# Side-chain changes in a minibinder for an Atlauavirus DUF1825 protein

The target is a DUF1825 domain-containing protein from Atlauavirus, possibly just one domain of it. Its site is mostly helical, mixing aromatic and aliphatic side chains with polar and charged ones.

Target sequence: MSEFFDSEQVQKALSEIAFLQNKVMMFTAVAAFADEEEQRENIMTLRLLLSKQENMYNRCALSDSEEAKELMIEVMKHFSEHDIPTNQPMGEVFKAIRERVDDIENDLNRFIEEGETDPWFF

The binder has 84 residues and meets the site with two helices.

Starting design: SMSPEEKERALIGLMGKAGANRLKMNAAVARAEKAQKEEAENAGGPEEEKAEIRRRRKKALADIFIYAPLATIRVVARLEVAND

Folding the sequences together gives this model.
């Protein structure tokens, strides 16, 4: 039986997570200058990132691999050290983060609708 | 007196938990990319060396798995502040 990280699908998914994480991180440096399309693209990227992270954690939780079991223990340890409650399913952690992303999008929608005037950048 | 582990935690607290996780995430990504390139470069090499490269890549991937959601929480927090 192969170990969790021997899976090509797991390796590819982690590479995608790393790429998306870097993309959303780089966006935070320029967010103040981003137009509406760029901000919405970043929100979509962030949602995709969260979906891939949650899917990876679900794969790990369902795996019979000893490596996966040790990995979940290590994840829970690190969450506890960062004051993330460990007495809840991982789905609740990702749901809470998604709700914060939804609030960011709602604030953007309100800002755009209230400020629909053509700004002049001379 | 504080142990080395306690001193490290105090330093991480001063730098901010999210900042430390971002550094660990970025370092793990770099290590994974380096090990992947080494794997390709050493495909015909000695089995002991290939095994060590695979071990380093697996450890880097594990670190990405562990730290990614914490780094994402930091991104969300930064965007929340930027929108206020």
């Amino acid at each position: 039986m192969s170990e969790f990280f021997d899976s090509e699908q797991v390796q590819k998914a982690l590479s995608e997570i790393a790429f998306l994480q870097n993309k959303v991180m780089m966006f935070t440096a320029v967010a103040a200058f981003a137009d509406e399309e760029e901000q919405r693209e970043n929100i979509m990227t962030l949602r995709l990132l969260l979906s891939k992270q949650e899917n990876m954690y679900n794969r790990c939780a369902l795996s019979d691999s000893e490596e996966a079991k040790e990995l979940m223990i290590e994840v829970m340890k690190h969450f506890s050290e960062h004051d993330i409650p460990t007495n809840q399913p991982m789905g609740e952690v990702f749901k809470a983060i998604r709700e914060r992303v939804d609030d960011i999008e709602n604030d953007l929608n309100r800002f755009i609708e209230e400020g629909e005037t053509d700004p002049w950048f001379f | 007196s504080m142990s080395p582990e306690e001193k490290e935690r105090a330093l991480i607290g001063l730098m901010g938990k999210a900042g430390a996780n971002r550094l660990k995430m970025n370092a793990a990504v770099a290590r994974a990319e380096k090990a992947q390139k080494e794997e390709a470069e050493n495909a015909g090499g000695p089995e002991e060396e290939k095994a060590e490269i695979r071990r380093r890549r697996k450890k880097a991937l594990a670190d990405i798995f562990i730290y990614a959601p914490l780094a994402t929480i930091r991104v969300v927090a930064r965007l929340e502040v930027a929108n206020d």

Structures here are computed, as is each verdict on binding; nothing is measured. Each candidate is built on and compared with the template, the best design so far.

## M25E/R57K

Q: What does M25E/R57K do to the starting design?

A: It is predicted to be harmful, so the start remains the template. Binder position 25 still touches target Q21, and 57 still hydrogen-bonds to target Q11, leaving the decline unexplained.

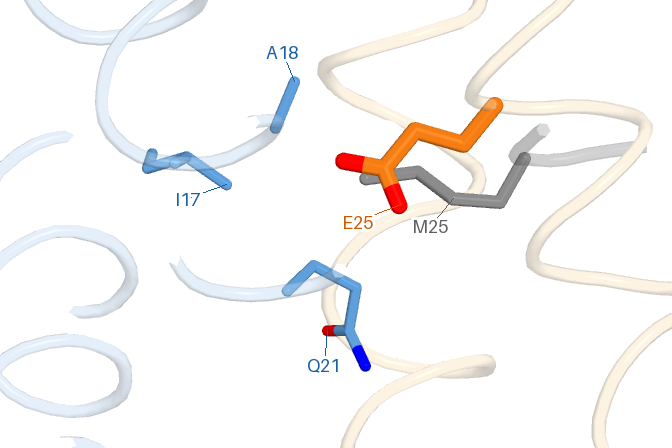
M25E near target I17, A18 and Q21, with the old side chain gray, the new one orange and target residues blue. Here and below, any dashes link polar atoms that lie close in one sampled model; a bond that most other predictions lack is treated as absent in the text.

## L61W/Y67T/A68Y

Q: How does L61W/Y67T/A68Y, all in helix 2, fare?

A: This candidate is expected to be a far weaker binder. In the template, these positions respectively contact target F5 and L14, H78, and Q53. The candidate cannot be placed reliably, so its new contacts are unknown.

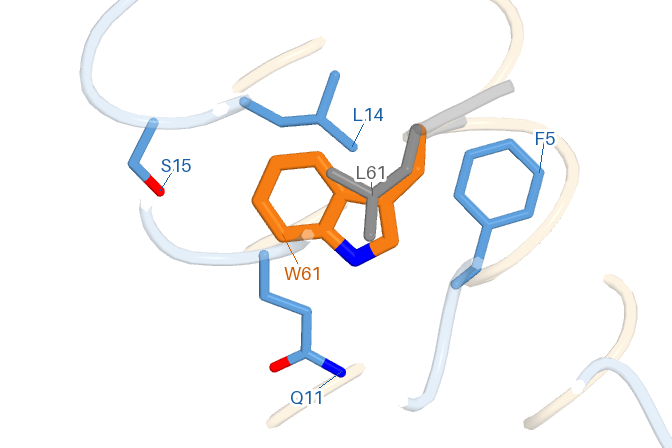
L61W beside target F5, Q11, L14 and S15.

## A68S/R74Y

Q: What follows from A68S/R74Y?

A: The pair is predicted to be helpful and joins the template. Binder S68 keeps alanine's backbone hydrogen bond to target Q53 and adds side-chain bonds to target Q21 and Q53. A small hydroxyl plausibly suits these amides. Position 74 has no lasting contact either way, though its contribution cannot be excluded.

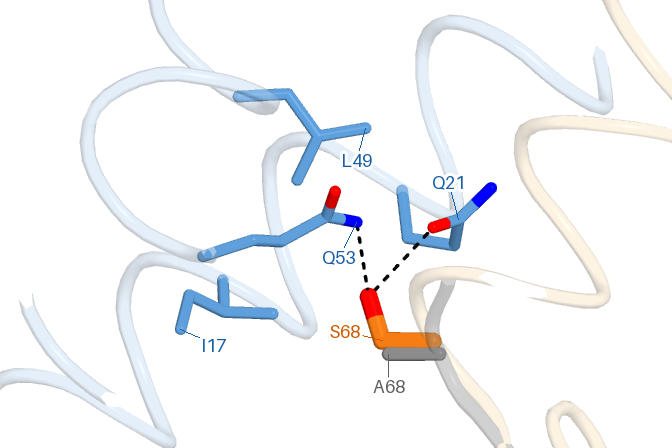
A68S among target I17, Q21, L49 and Q53.

## R22F/A77G

Q: Where does R22F/A77G leave the design?

A: It is predicted to be harmless, but brings no gain and is not kept. Phenylalanine rests against target M25 as arginine does, while binder position 77 still only grazes target R100.

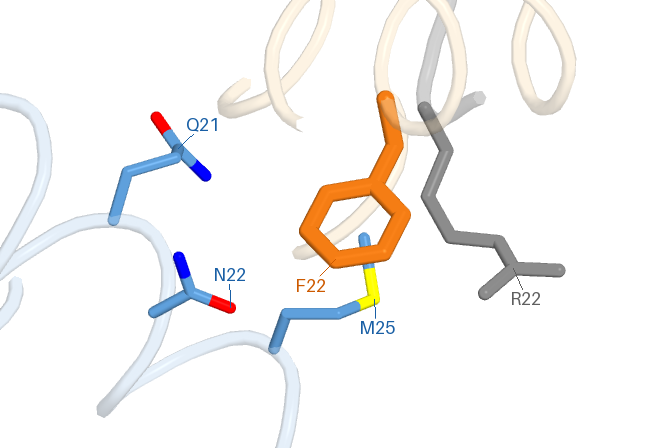
R22F near target Q21, N22 and M25.

## V29I/A62M/S68Y

Q: What happens with V29I/A62M/S68Y?

A: The candidate is less likely to bind, by the model. Binder I29 stays on target A18, and M62 reaches beyond target F5 to E67 and L71. Binder Y68 contacts target I17 and Q53 but loses serine's bonds to the glutamine side chains, a possible cost.

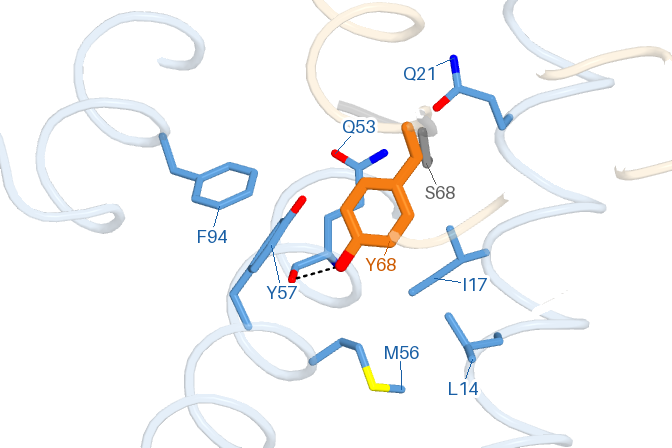
S68Y with target I17, Q21, Q53 and Y57.

## L61Q/V76L

Q: How does L61Q/V76L compare with the template?

A: It is expected to be a stronger binder and becomes the template. Binder Q61 keeps target F5 and L14 but drops Q11. At 76, valine touches only target R100, whereas leucine also reaches L46 and V101. Fuller nonpolar packing may help, but neither change is tested alone.

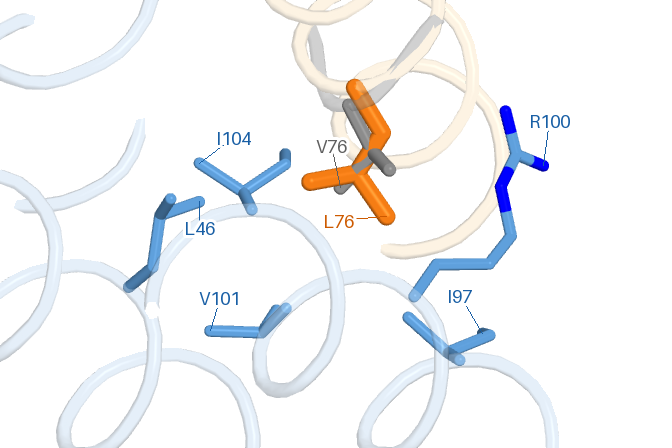
V76L among target L46, R100 and V101.

## V29F/V75S

Q: What is the effect of V29F/V75S?

A: These changes are predicted to be harmful. Binder position 29 remains on target A18, but serine at 75 gives up most of valine's packing against target V24, M25 and T28. Either the bulky ring or a hydroxyl facing this largely nonpolar patch could be responsible.

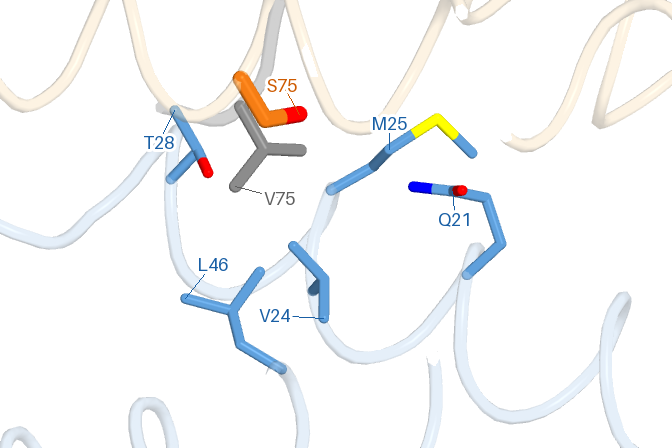
V75S facing target V24, M25 and T28.

## R22Y/V75A

Q: And what of R22Y/V75A?

A: By the model, binding is about as likely as before, and the template stands. Binder Y22 retains the contact with target M25, while A75 hardly reaches valine's patch. That packing therefore seems dispensable, unless the tyrosine compensates.

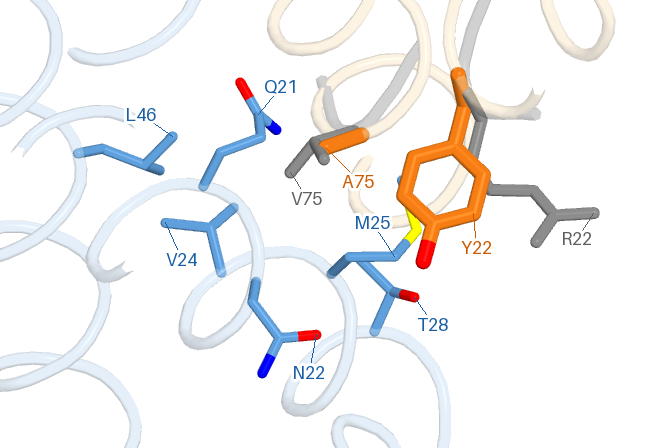
V75A and R22Y with target N22, V24, M25 and T28.

## L76V/A77R

Q: How does the design respond to L76V/A77R?

A: The pair is predicted to be harmless and is not adopted. Binder V76 loses target L46 and V101, and R77 brings positive charge close to target R100. Both look unfavorable, so the contacts do not explain this tolerance, which casts doubt on leucine's part in the earlier gain.

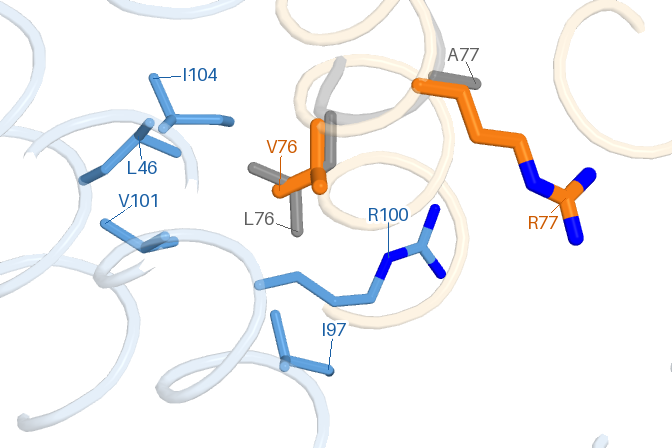
L76V and A77R near target L46, R100 and V101.

## N26Y/R78D

Q: What comes of N26Y/R78D, one change in each helix?

A: Expected binding is about the same, leaving the template unchanged. Binder N26 only brushes target M25, whereas tyrosine lies against both N22 and M25. Binder position 78 stays on target T28 despite the reversed charge.

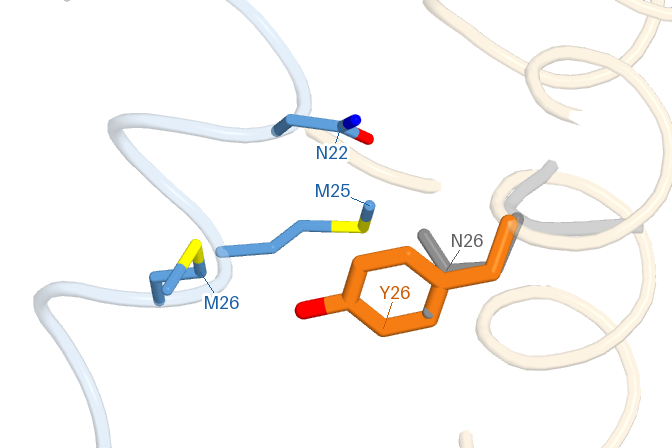
N26Y beside target N22, M25 and M26.

## V29K/P69F/A71P

Q: How does V29K/P69F/A71P turn out?

A: It is far less likely to bind, by the model, and the binder shifts on the site. Binder K29 stays on target A18, F69 trades target Y57 for V75 and F79, and P71 adds target M25 to its Q21 contact. Bulk at 69 or the relocated proline may distort helix 2.

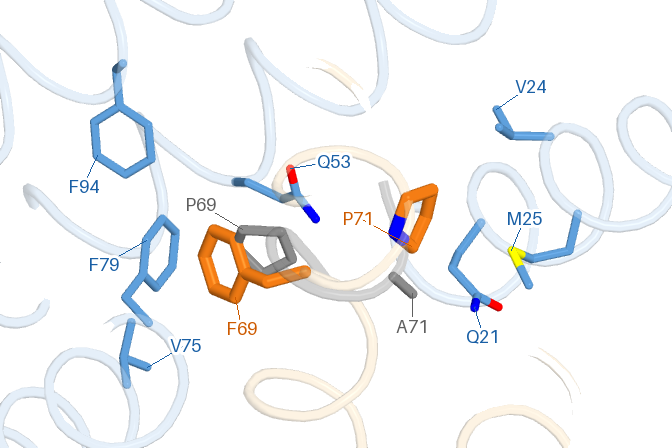
P69F and A71P among target Q21, M25, Q53, V75, F79 and F94.

## N21S/F65Y

Q: What does N21S/F65Y do?

A: A weaker binder is expected. Binder S21 keeps the hydrogen bond to target H82 but loses asparagine's packing there. Binder Y65 retains target M56, Y57, C60, L71 and V75 but loses M72; its hydroxyl may suit this hydrophobic pocket poorly.

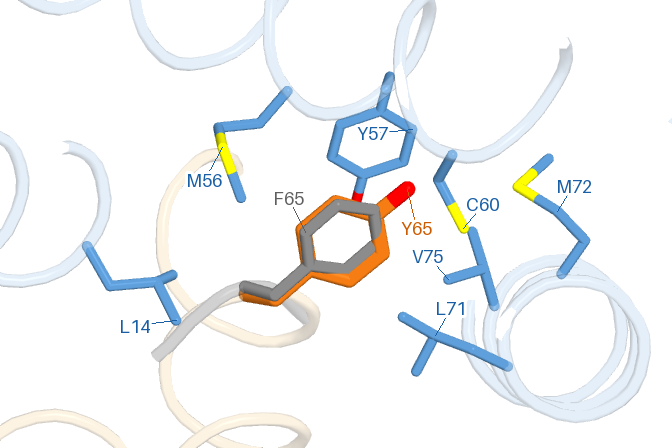
F65Y with target M56, Y57, C60, L71, M72 and V75.

## K58R/P69Y/T72W

Q: Where does K58R/P69Y/T72W stand?

A: The trio is predicted to be very harmful. Binder R58 moves its salt bridge from target E67 to D6, and Y69 hydrogen-bonds to the backbone of target Q53 and Y57, residues that proline rests against. Binder W72 gains nonpolar contacts but loses threonine's bond to target Q21. Two large rings may crowd the center.

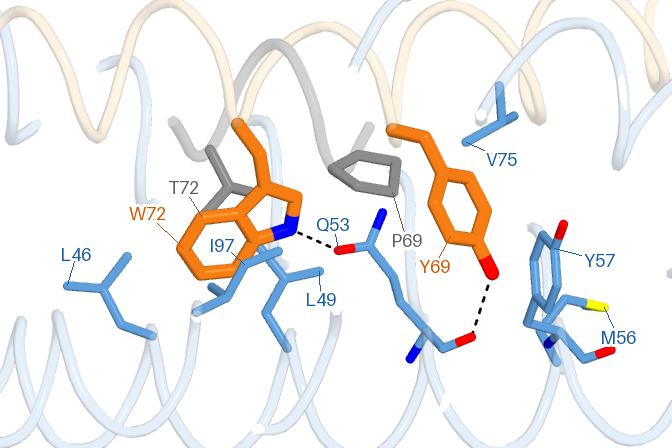
T72W and P69Y near target L46, L49, Q53 and Y57.

## R22L/A82L

Q: What results from R22L/A82L?

A: It is predicted to be harmless, without displacing the template. Leucine at 22 takes over the contact with target M25, again suggesting that arginine is unnecessary. Binder position 82 remains at the fringe, near target A31.

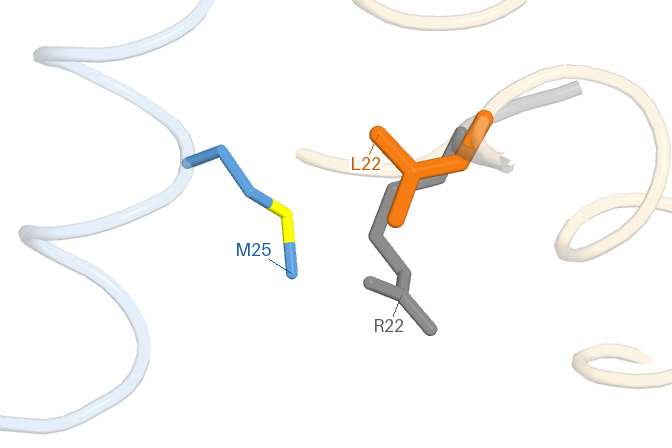
R22L beside target M25.

## A62I/A71S/A77L

Q: How does replacing alanines with A62I/A71S/A77L play out?

A: By the model, this candidate is less likely to bind. Binder positions 62 and 71 keep target F5 and Q21, respectively, and 77 still skims target R100. Binder N21 switches from target H82 to H78, but no clear cause emerges.

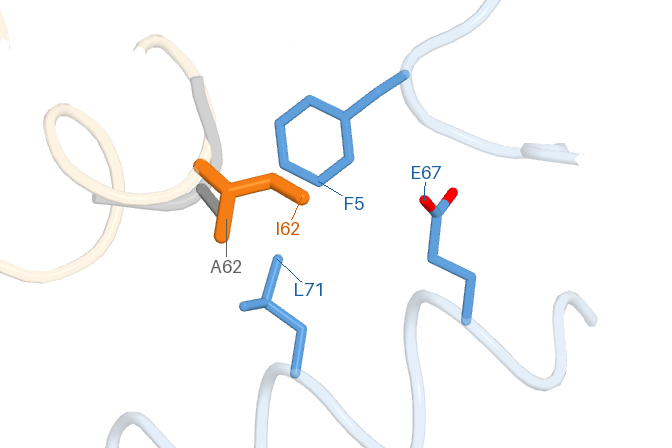
A62I near target F5, E67 and L71.

## K58R/I73D

Q: What is the verdict on K58R/I73D?

A: It is expected to be a weaker binder. Binder R58 again leaves target E67 for D6, while D73 exchanges packing against target I97 for a salt bridge with R100. The new charge pair may not repay the lost hydrophobic contact.

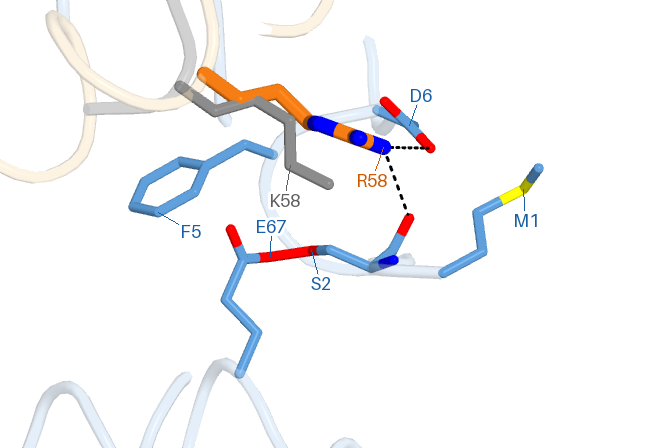
K58R with target F5, D6 and E67.

## R22A/L76K/A82L

Q: How does R22A/L76K/A82L fare?

A: It is more likely to bind, by the model, and becomes the template. Binder A22 stays on target M25, and K76 moves from target L46, R100 and V101 to A96 and I97. Binder L82 now meets target W120 and F122, aromatic loop residues suited to leucine. Since A82L brings no gain alongside R22L, the benefit probably depends on the accompanying changes.

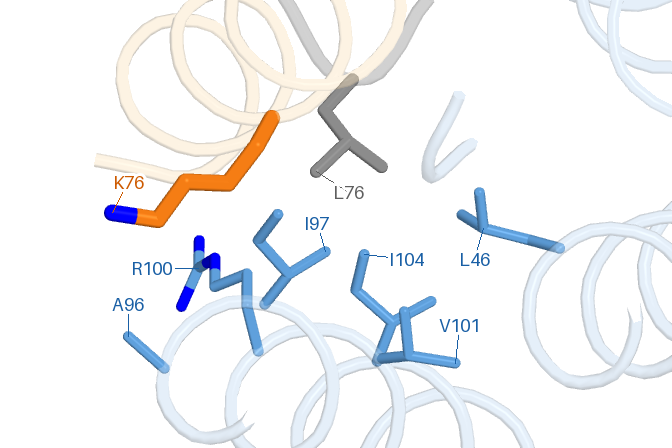
L76K among target L46, A96, I97, R100 and V101.

## The resulting design

The best design overall carries A68S/R74Y, L61Q and R22A/L76K/A82L, with lysine superseding the earlier V76L. It is expected to be a far stronger binder than the start, and its interface is confidently predicted.

Final sequence: SMSPEEKERALIGLMGKAGANALKMNAAVARAEKAQKEEAENAGGPEEEKAEIRRRRKKAQADIFIYSPLATIYVKARLEVLND

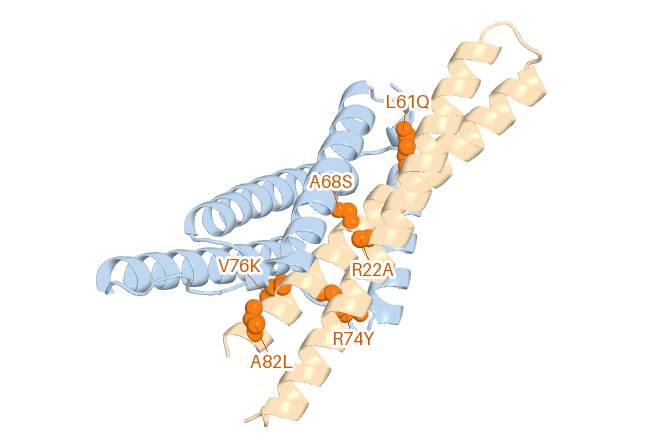
The final complex, with the target pale blue, the binder pale orange and side chains that differ from the start as orange spheres.

## What the target wants

The predictions favor an interface carried by binder helix 2, though grouped changes make each preference an inference. They favor phenylalanine at 65 in the hydrophobic pocket around target Y57, and small hydroxyl side chains at 68 and 72 for target Q21 and Q53. Binder Y67 pairs with target H78, and a nonpolar residue suits 73. Further along, binder K76 and L82, together with A22, accompany an interface extending to target W120 and F122.

Binder position 22 accepts varied side chains. The predictions disfavor candidates with large rings at binder positions 68, 69 or 72, tyrosine at 65, aspartate at 73, arginine at 58, or replacements for V29, A62 or A71.